The target is a MerR family transcriptional regulator from Gammaproteobacteria.

Target sequence: MKIKQHERVTGILLDEESELSLSELCRACGVPAERIIALVEEGVIEPRHRQPQWRFSGICVRRVRRAYTLERDLGINLAGAALAIELLEEIERLQAHLARVEQRRKR

Starting minibinder sequence: GIPFFLAPEFGLVMFEIKDKDGNEYLVAYDLETGIARIYNDDTGELAREFTFDFDLKSDSDIPELVDRLAEAALEELAQ

The predicted pose of the binder on its target:
Amino acid sequence: MKIKQHERVTGILLDEESELSLSELCRACGVPAERIIALVEEGVIEPRHRQPQWRFSGICVRRVRRAYTLERDLGINLAGAALAIELLEEIERLQAHLARVEQRRKR
Amino acid sequence: GIPFFLAPEFGLVMFEIKDKDGNEYLVAYDLETGIARIYNDDTGELAREFTFDFDLKSDSDIPELVDRLAEAALEELAQ
Repeated sequence: MKIKQHERVTGILLDEESELSLSELCRACGVPAERIIALVEEGVIEPRHRQPQWRFSGICVRRVRRAYTLERDLGINLAGAALAIELLEEIERLQAHLARVEQRRKR
Repeated sequence: GIPFFLAPEFGLVMFEIKDKDGNEYLVAYDLETGIARIYNDDTGELAREFTFDFDLKSDSDIPELVDRLAEAALEELAQ
């Protein structure tokens, strides 16, 4: 799996190893806390650790932004956004696999 | 002043505060309704919700809004 380099927000590098608090995730995504809480409840994102406090991987920023965009632009509910995100991520995985197959054929 | 960030599509000003015991909170203020919500930054729990009146004439007044609201939020948490 490729780890994508995400944009820096408030001096924090947004990658799989970064850990964001609730407020840092809200700041990075431009959304209110109740939006993050709803996404956790729906299973779109999951905190890496819940104790002693919630911590989110920096890669959650993409899922949060994608869910917001889908809800705003398509007018679908959060459950629909969750499904769409899952399907989009599967497409990306298949495209990456196809690219690897094409690379081998060019040898 | 206190650093803050905006969620413009939600009409919110947000910032962090810390109480005397070191507990961290996220305050979200709805510019349209005047409702302030205080969330525990560790658990996501809504700790307080109250109305805060501020005559916001321009975006340049937001730092003063944040300073005044931070004081009010700490008072709410102390109750």

All structures and binding effects described here are predicted by computation rather than measured in a laboratory.

The first step swaps Glu45, in a binder loop, for lysine. The Glu45Lys variant is predicted to leave the binder far better able to bind the target. Neither side chain makes a lasting contact, but nearby binder Asp42 trades its hydrogen bond to target Gln53 for a salt bridge with target Arg55. Reversing a charge in this acidic loop may help it settle into that pairing. Glu45Lys becomes part of the baseline, the design on which further swaps are made.

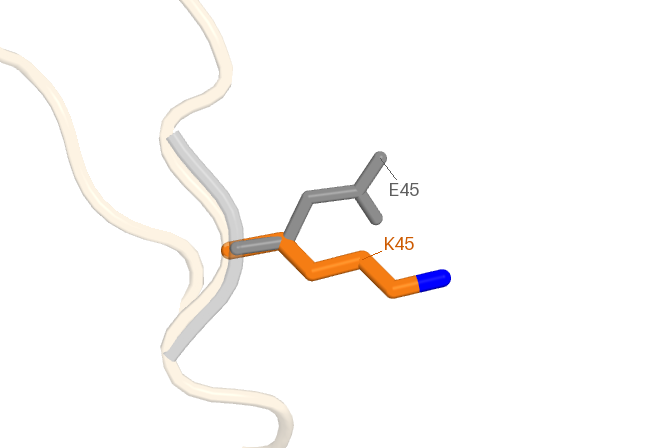
Glu45Lys is shown with the old side chain gray and the new one orange; target residues, blue in close-ups, are too distant to appear here. Throughout, dashed lines are the polar contacts of just the one model drawn; the description keeps to bonds found in a majority of the models.

With Phe5Gln in the binder's first strand, the target is expected to be engaged far worse than by the baseline. Phenylalanine rests against target Cys26 and Arg27. Glutamine still meets Arg27 and hydrogen-bonds to its backbone, but leaves Cys26, and binder Glu9 loses its salt bridge to target Arg72. A polar bond seems a poor substitute for a ring lying against this helix, and Phe5 stays.

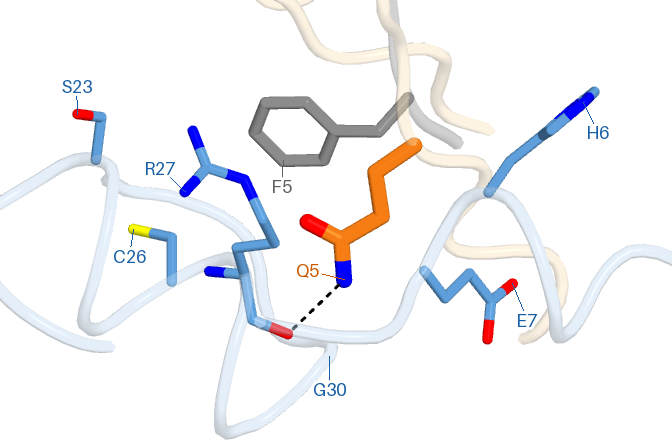
Phe5Gln is shown with target Ser23, Cys26, Arg27 and Gly30.

The loop swap Phe10Gln is set against the baseline, and its computed binding is inferior. Binder Phe10 contacts target Val31, Pro32, Arg35 and Tyr68, whereas glutamine retains only Pro32. The bridge from binder Glu9 to target Arg72 also disappears. This largely nonpolar patch probably needs a broad hydrophobic partner.

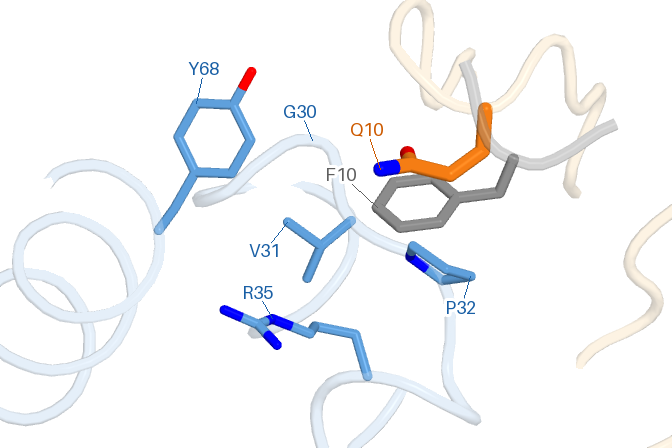
Phe10Gln is shown with target Val31, Pro32, Arg35 and Tyr68.

Asn40Gln, in the fourth strand, is predicted to leave the binder less able to bind. Either amide only grazes target Leu22, and the losses fall on its neighbors: binder Asp41 no longer nestles against target Ser23, and binder Asp42 loses its bridge to target Arg55. The extra methylene may disturb the adjoining loop.

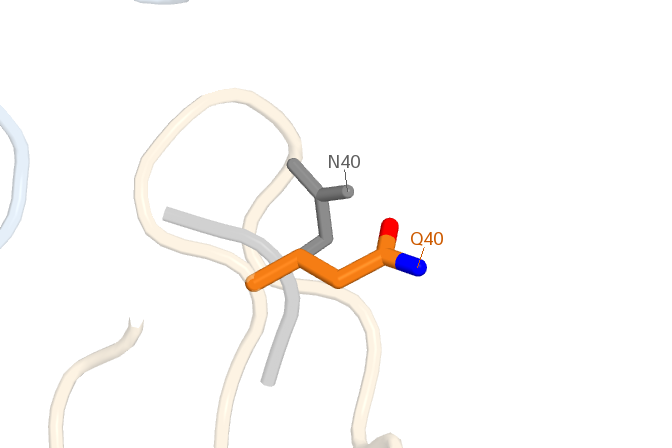
Asn40Gln is shown with no target residue near enough to draw.

With Phe5His, Glu9Leu and Asp41Gly together, modelled binding is far worse than the baseline's. Besides replacing the phenyl ring, these swaps remove two loop carboxylates. Binder Glu9 hydrogen-bonds to target Tyr68 and pairs with target Arg72, while binder Asp41 hydrogen-bonds to target Ser21 and Ser23. The variant cannot be placed reliably on the target, and no single swap can be blamed.

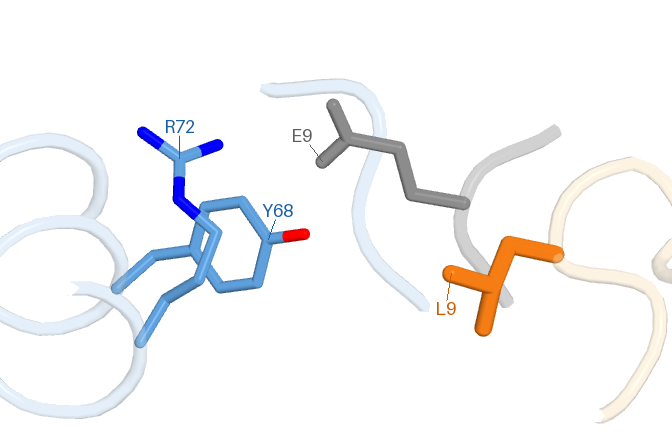
Glu9Leu is shown near target Tyr68 and Arg72, with the variant laid onto the baseline's pose.

Phe5Arg is compared with the baseline, and its predicted binding is greatly inferior. No dependable binding arrangement emerges, so the new contacts are unknown. A flexible, positive side chain is plausibly ill suited to covering target Cys26 beside the equally positive target Arg27.

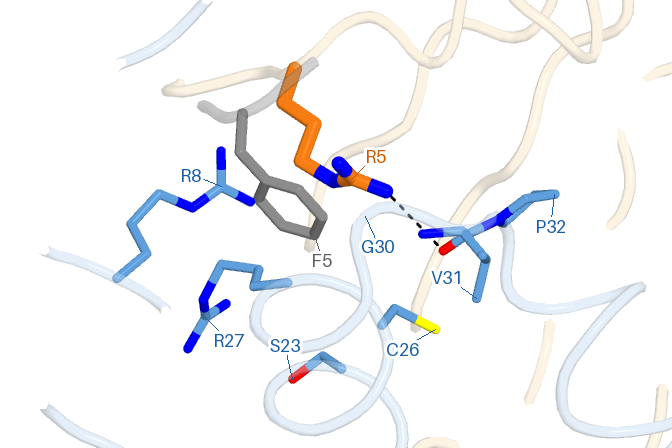
Phe5Arg is shown with target Arg8, Ser23, Cys26 and Arg27.

The Phe5Tyr variant is expected to be less able to bind the target. Tyrosine preserves the ring's contacts with target Cys26 and Arg27 and adds a hydrogen bond to the backbone of target Ser23, yet binder Glu9 loses its bridge to target Arg72. Keeping the ring may explain why the cost is smaller than with glutamine, while accommodating the hydroxyl may nudge the neighboring loop.

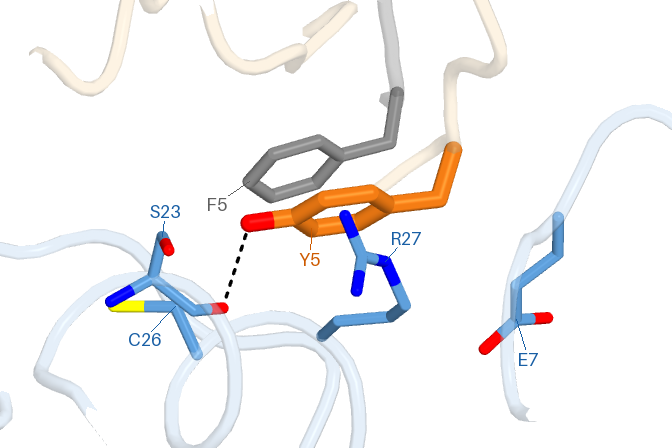
Phe5Tyr is shown with target Glu7, Ser23, Cys26 and Arg27.

With Phe5Met in the first strand and Leu12Ser and Met14Arg in the second, the target is predicted to be engaged much more poorly. In the baseline, binder Leu12 and Met14 both lean on target Pro32; the variant has no trustworthy placement. Losing nonpolar surface across both strands is a possible cause, but the individual effects cannot be separated.

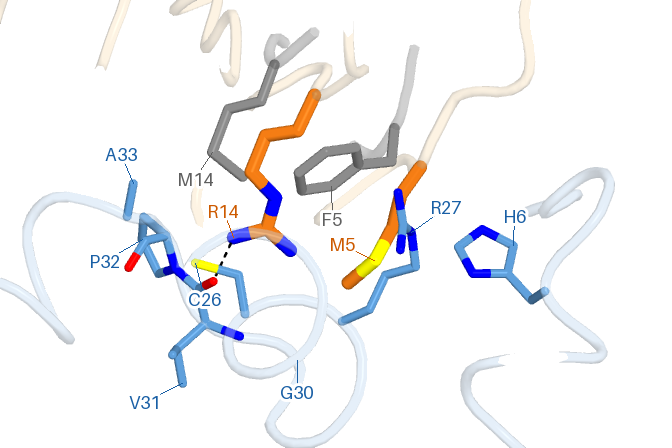
Phe5Met and Met14Arg are shown with target Cys26, Arg27, Val31 and Pro32.

Tyr39Leu, in the fourth strand, is set against the baseline, and its computed binding is far inferior. Tyrosine lies against target Ala33 and Ile37 and hydrogen-bonds to target Glu34. Leucine merely brushes Ala33, and the bridge from binder Asp42 to target Arg55 is lost. Hydrophobic character alone appears insufficient without the ring's shape and reach.

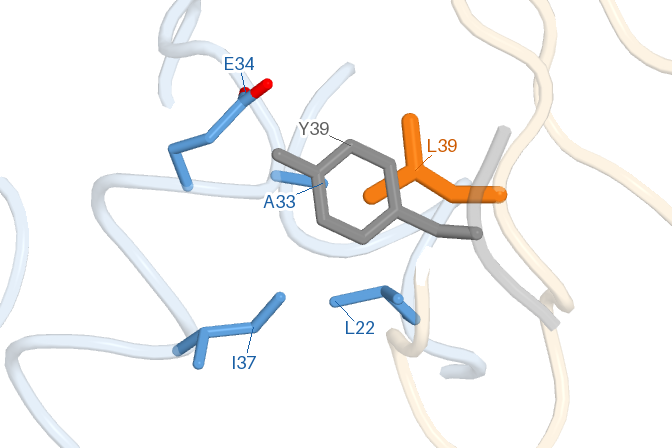
Tyr39Leu is shown with target Leu22, Ala33, Glu34 and Ile37.

Tyr29Glu, in the third strand, is predicted to leave the binder better able to bind. Neither residue touches the target consistently, and the only contact change is that binder Met14 leaves target Pro32, so the contacts do not explain the gain. Tyr29Glu joins Glu45Lys in the baseline.

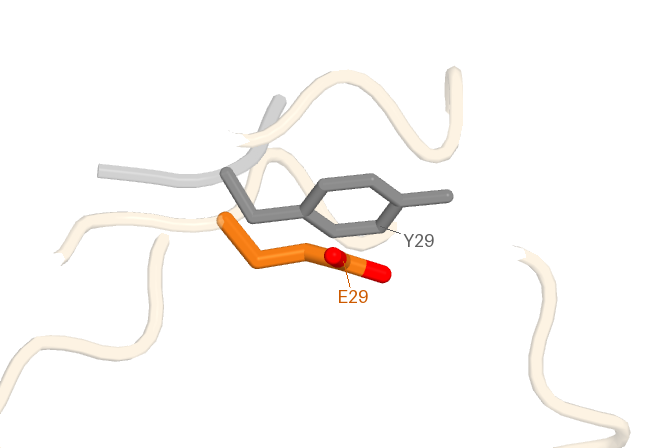
Tyr29Glu is shown with no target residue in drawing range.

With Glu16Arg, Asn40Tyr and Asp41Glu in place, modelled engagement is far worse than with the new baseline. Binder Glu16, on the second strand, and binder Asp41 both hydrogen-bond to target Ser23, while binder Asn40 skims target Leu22. The variant finds no convincing position. Larger side chains and a reversed charge may disrupt this polar cluster, though each swap's share is unknown.

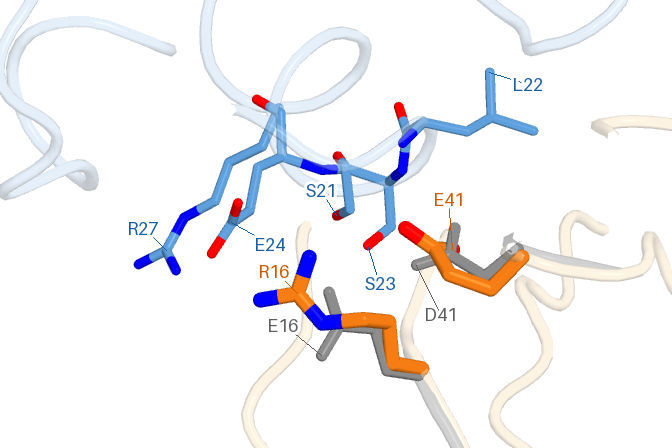
Glu16Arg and Asp41Glu are overlaid on the baseline's pose beside target Ser21, Leu22, Ser23, Glu24 and Arg27.

The loop swap Gly44Phe is weighed against the baseline, and its predicted binding is much inferior. Glycine sits just within reach of target Leu22, Ile37 and Trp54, but the phenylalanine variant cannot be placed with confidence. There may be too little room for a ring, or the loop may need glycine's backbone flexibility.

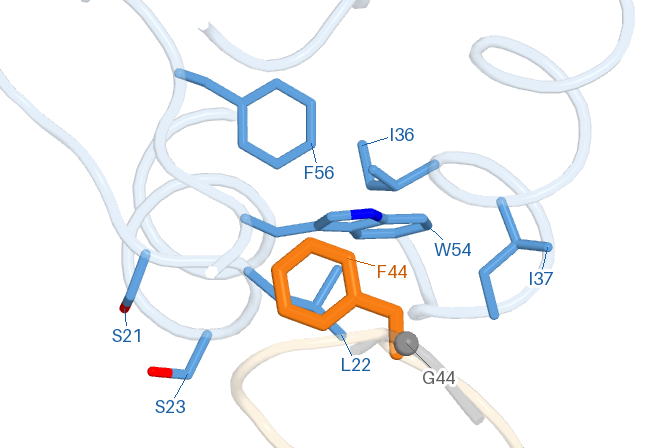
Gly44Phe is overlaid on the baseline's pose near target Leu22, Ile37, Trp54 and Phe56.

Tyr39Asn is expected to leave the binder less able to bind. Asparagine keeps contact with target Ala33 but not Glu34 or Ile37. Binder Phe10 also loses target Arg35, and binder Asp42 its bridge to target Arg55. New contacts from binder Ala7, Met14 and Arg37 to target Gly30, Val31 and Glu34, respectively, may explain why the penalty is milder than with leucine.

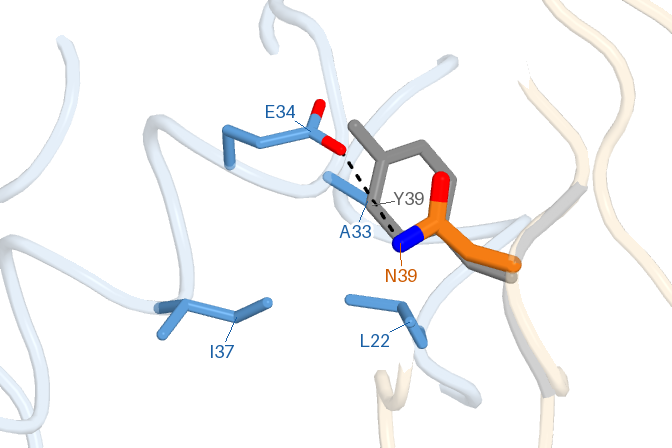
Tyr39Asn is shown with target Leu22, Ala33, Glu34 and Ile37.

With Pro8Leu in place, the target is predicted to be engaged about as well as by the baseline. This binder loop position makes no persistent contact with either side chain, which fits its apparent tolerance. The baseline keeps Pro8.

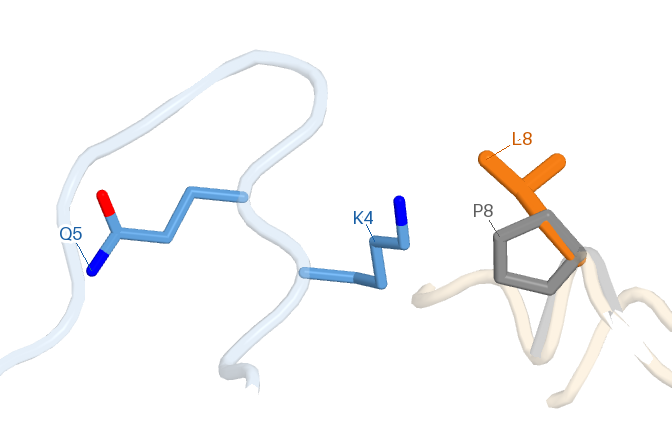
Pro8Leu is shown with target Lys4 and Gln5.

Phe10Ile is set against the baseline, and its computed binding is far inferior. Isoleucine gives up the ring's contacts with target Val31, Pro32, Arg35 and Tyr68 and only grazes target Gly30. The binder shifts: its Glu9 leaves target Tyr68, and its Met14 replaces Phe5 against target Cys26. Taken with the glutamine result, this suggests that the patch needs the breadth of a ring as well as hydrophobicity.

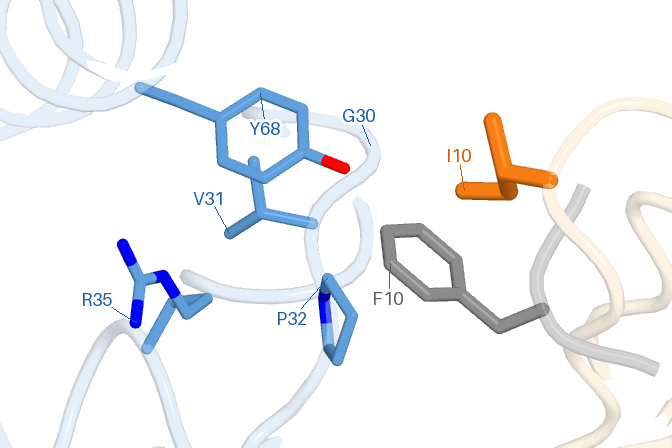
Phe10Ile is shown with target Gly30, Val31, Pro32, Arg35 and Tyr68.

Phe5Asp is predicted to leave the binder far less able to bind. Aspartate forms a salt bridge with target Arg27, as does binder Glu16, but position 5 loses target Cys26, which binder Met14 now touches. Even complementary charge apparently cannot repay the loss of aromatic packing.

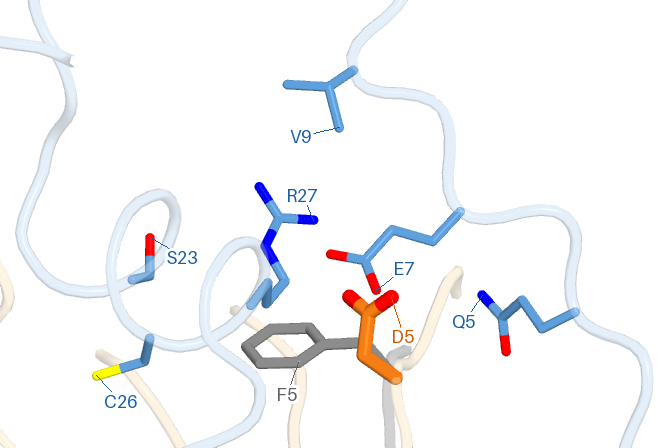
Phe5Asp is shown with target Glu7, Ser23, Cys26 and Arg27.

With Leu12Asn, Asp41Asn and Leu74Lys together, the target is expected to be engaged better than by the baseline. Binder Asn12 rests on target Pro32 as leucine did. Binder Asn41 keeps the hydrogen bond to the backbone of target Ser23 but drops aspartate's other contacts with target Ser21 and Ser23. Position 74, in the binder's helix, has no stable target contact before or after. Elsewhere, binder Ala7 gains target Val31 and Pro32, binder Met14 gains target Cys26, and binder Tyr39 loses its hydrogen bond to target Glu34. The added packing may outweigh the lost bonds, but no single swap can take the credit. All three are kept.

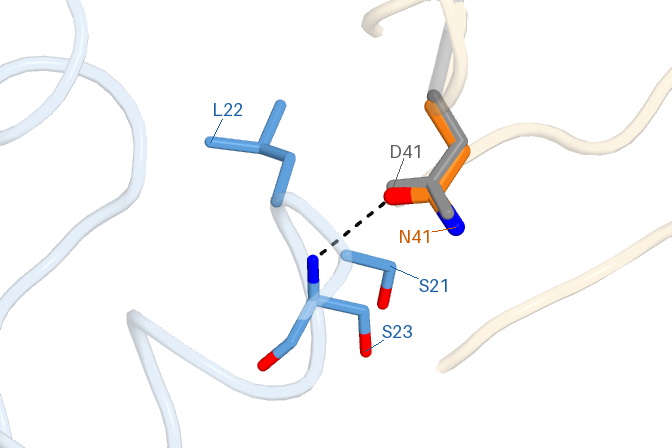
Asp41Asn is shown with target Ser21, Leu22 and Ser23.

The best design of the series carries Leu12Asn, Tyr29Glu, Asp41Asn, Glu45Lys and Leu74Lys. Its interface is modelled with confidence, and it is predicted to bind far better than the start.

Final sequence: GIPFFLAPEFGNVMFEIKDKDGNEYLVAEDLETGIARIYNNDTGKLAREFTFDFDLKSDSDIPELVDRLAEAAKEELAQ

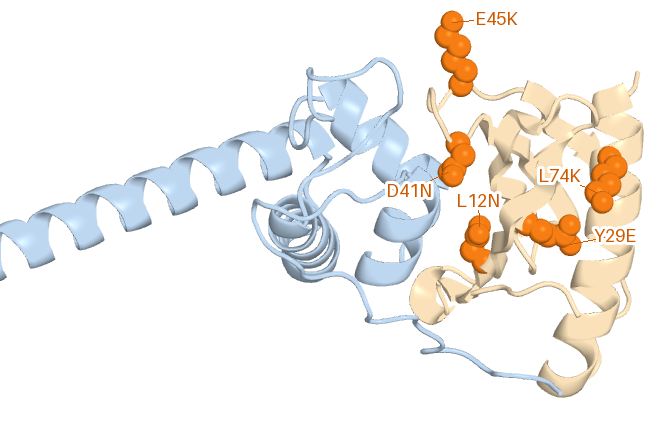
The whole final complex is shown with the target pale blue, the binder pale orange and the side chains that differ from the start as orange spheres.

The predictions favor a binder that meets this target with aromatic side chains: Phe5 against target Cys26 and Arg27, Phe10 across target Val31, Pro32, Arg35 and Tyr68, and Tyr39 against target Ala33 and Ile37. Every replacement tried at these positions lowers predicted binding, even when it adds a hydrogen bond or salt bridge.

Around the rings, the favored design pairs binder Glu9 with target Tyr68 and Arg72, binder Glu16 and Asn41 with target Ser23, binder Arg37 with target Glu34, and binder Asp42 with target Arg55 and the backbone of target Trp54. None of these binder positions is tested alone, so their requirements are less certain. The predictions also favor Glu29 and Lys45 in the binder, showing that residues without direct contacts can matter. They argue against lengthening binder Asn40, putting a bulky side chain at binder Gly44, or trading an interface ring for an aliphatic, polar or charged group.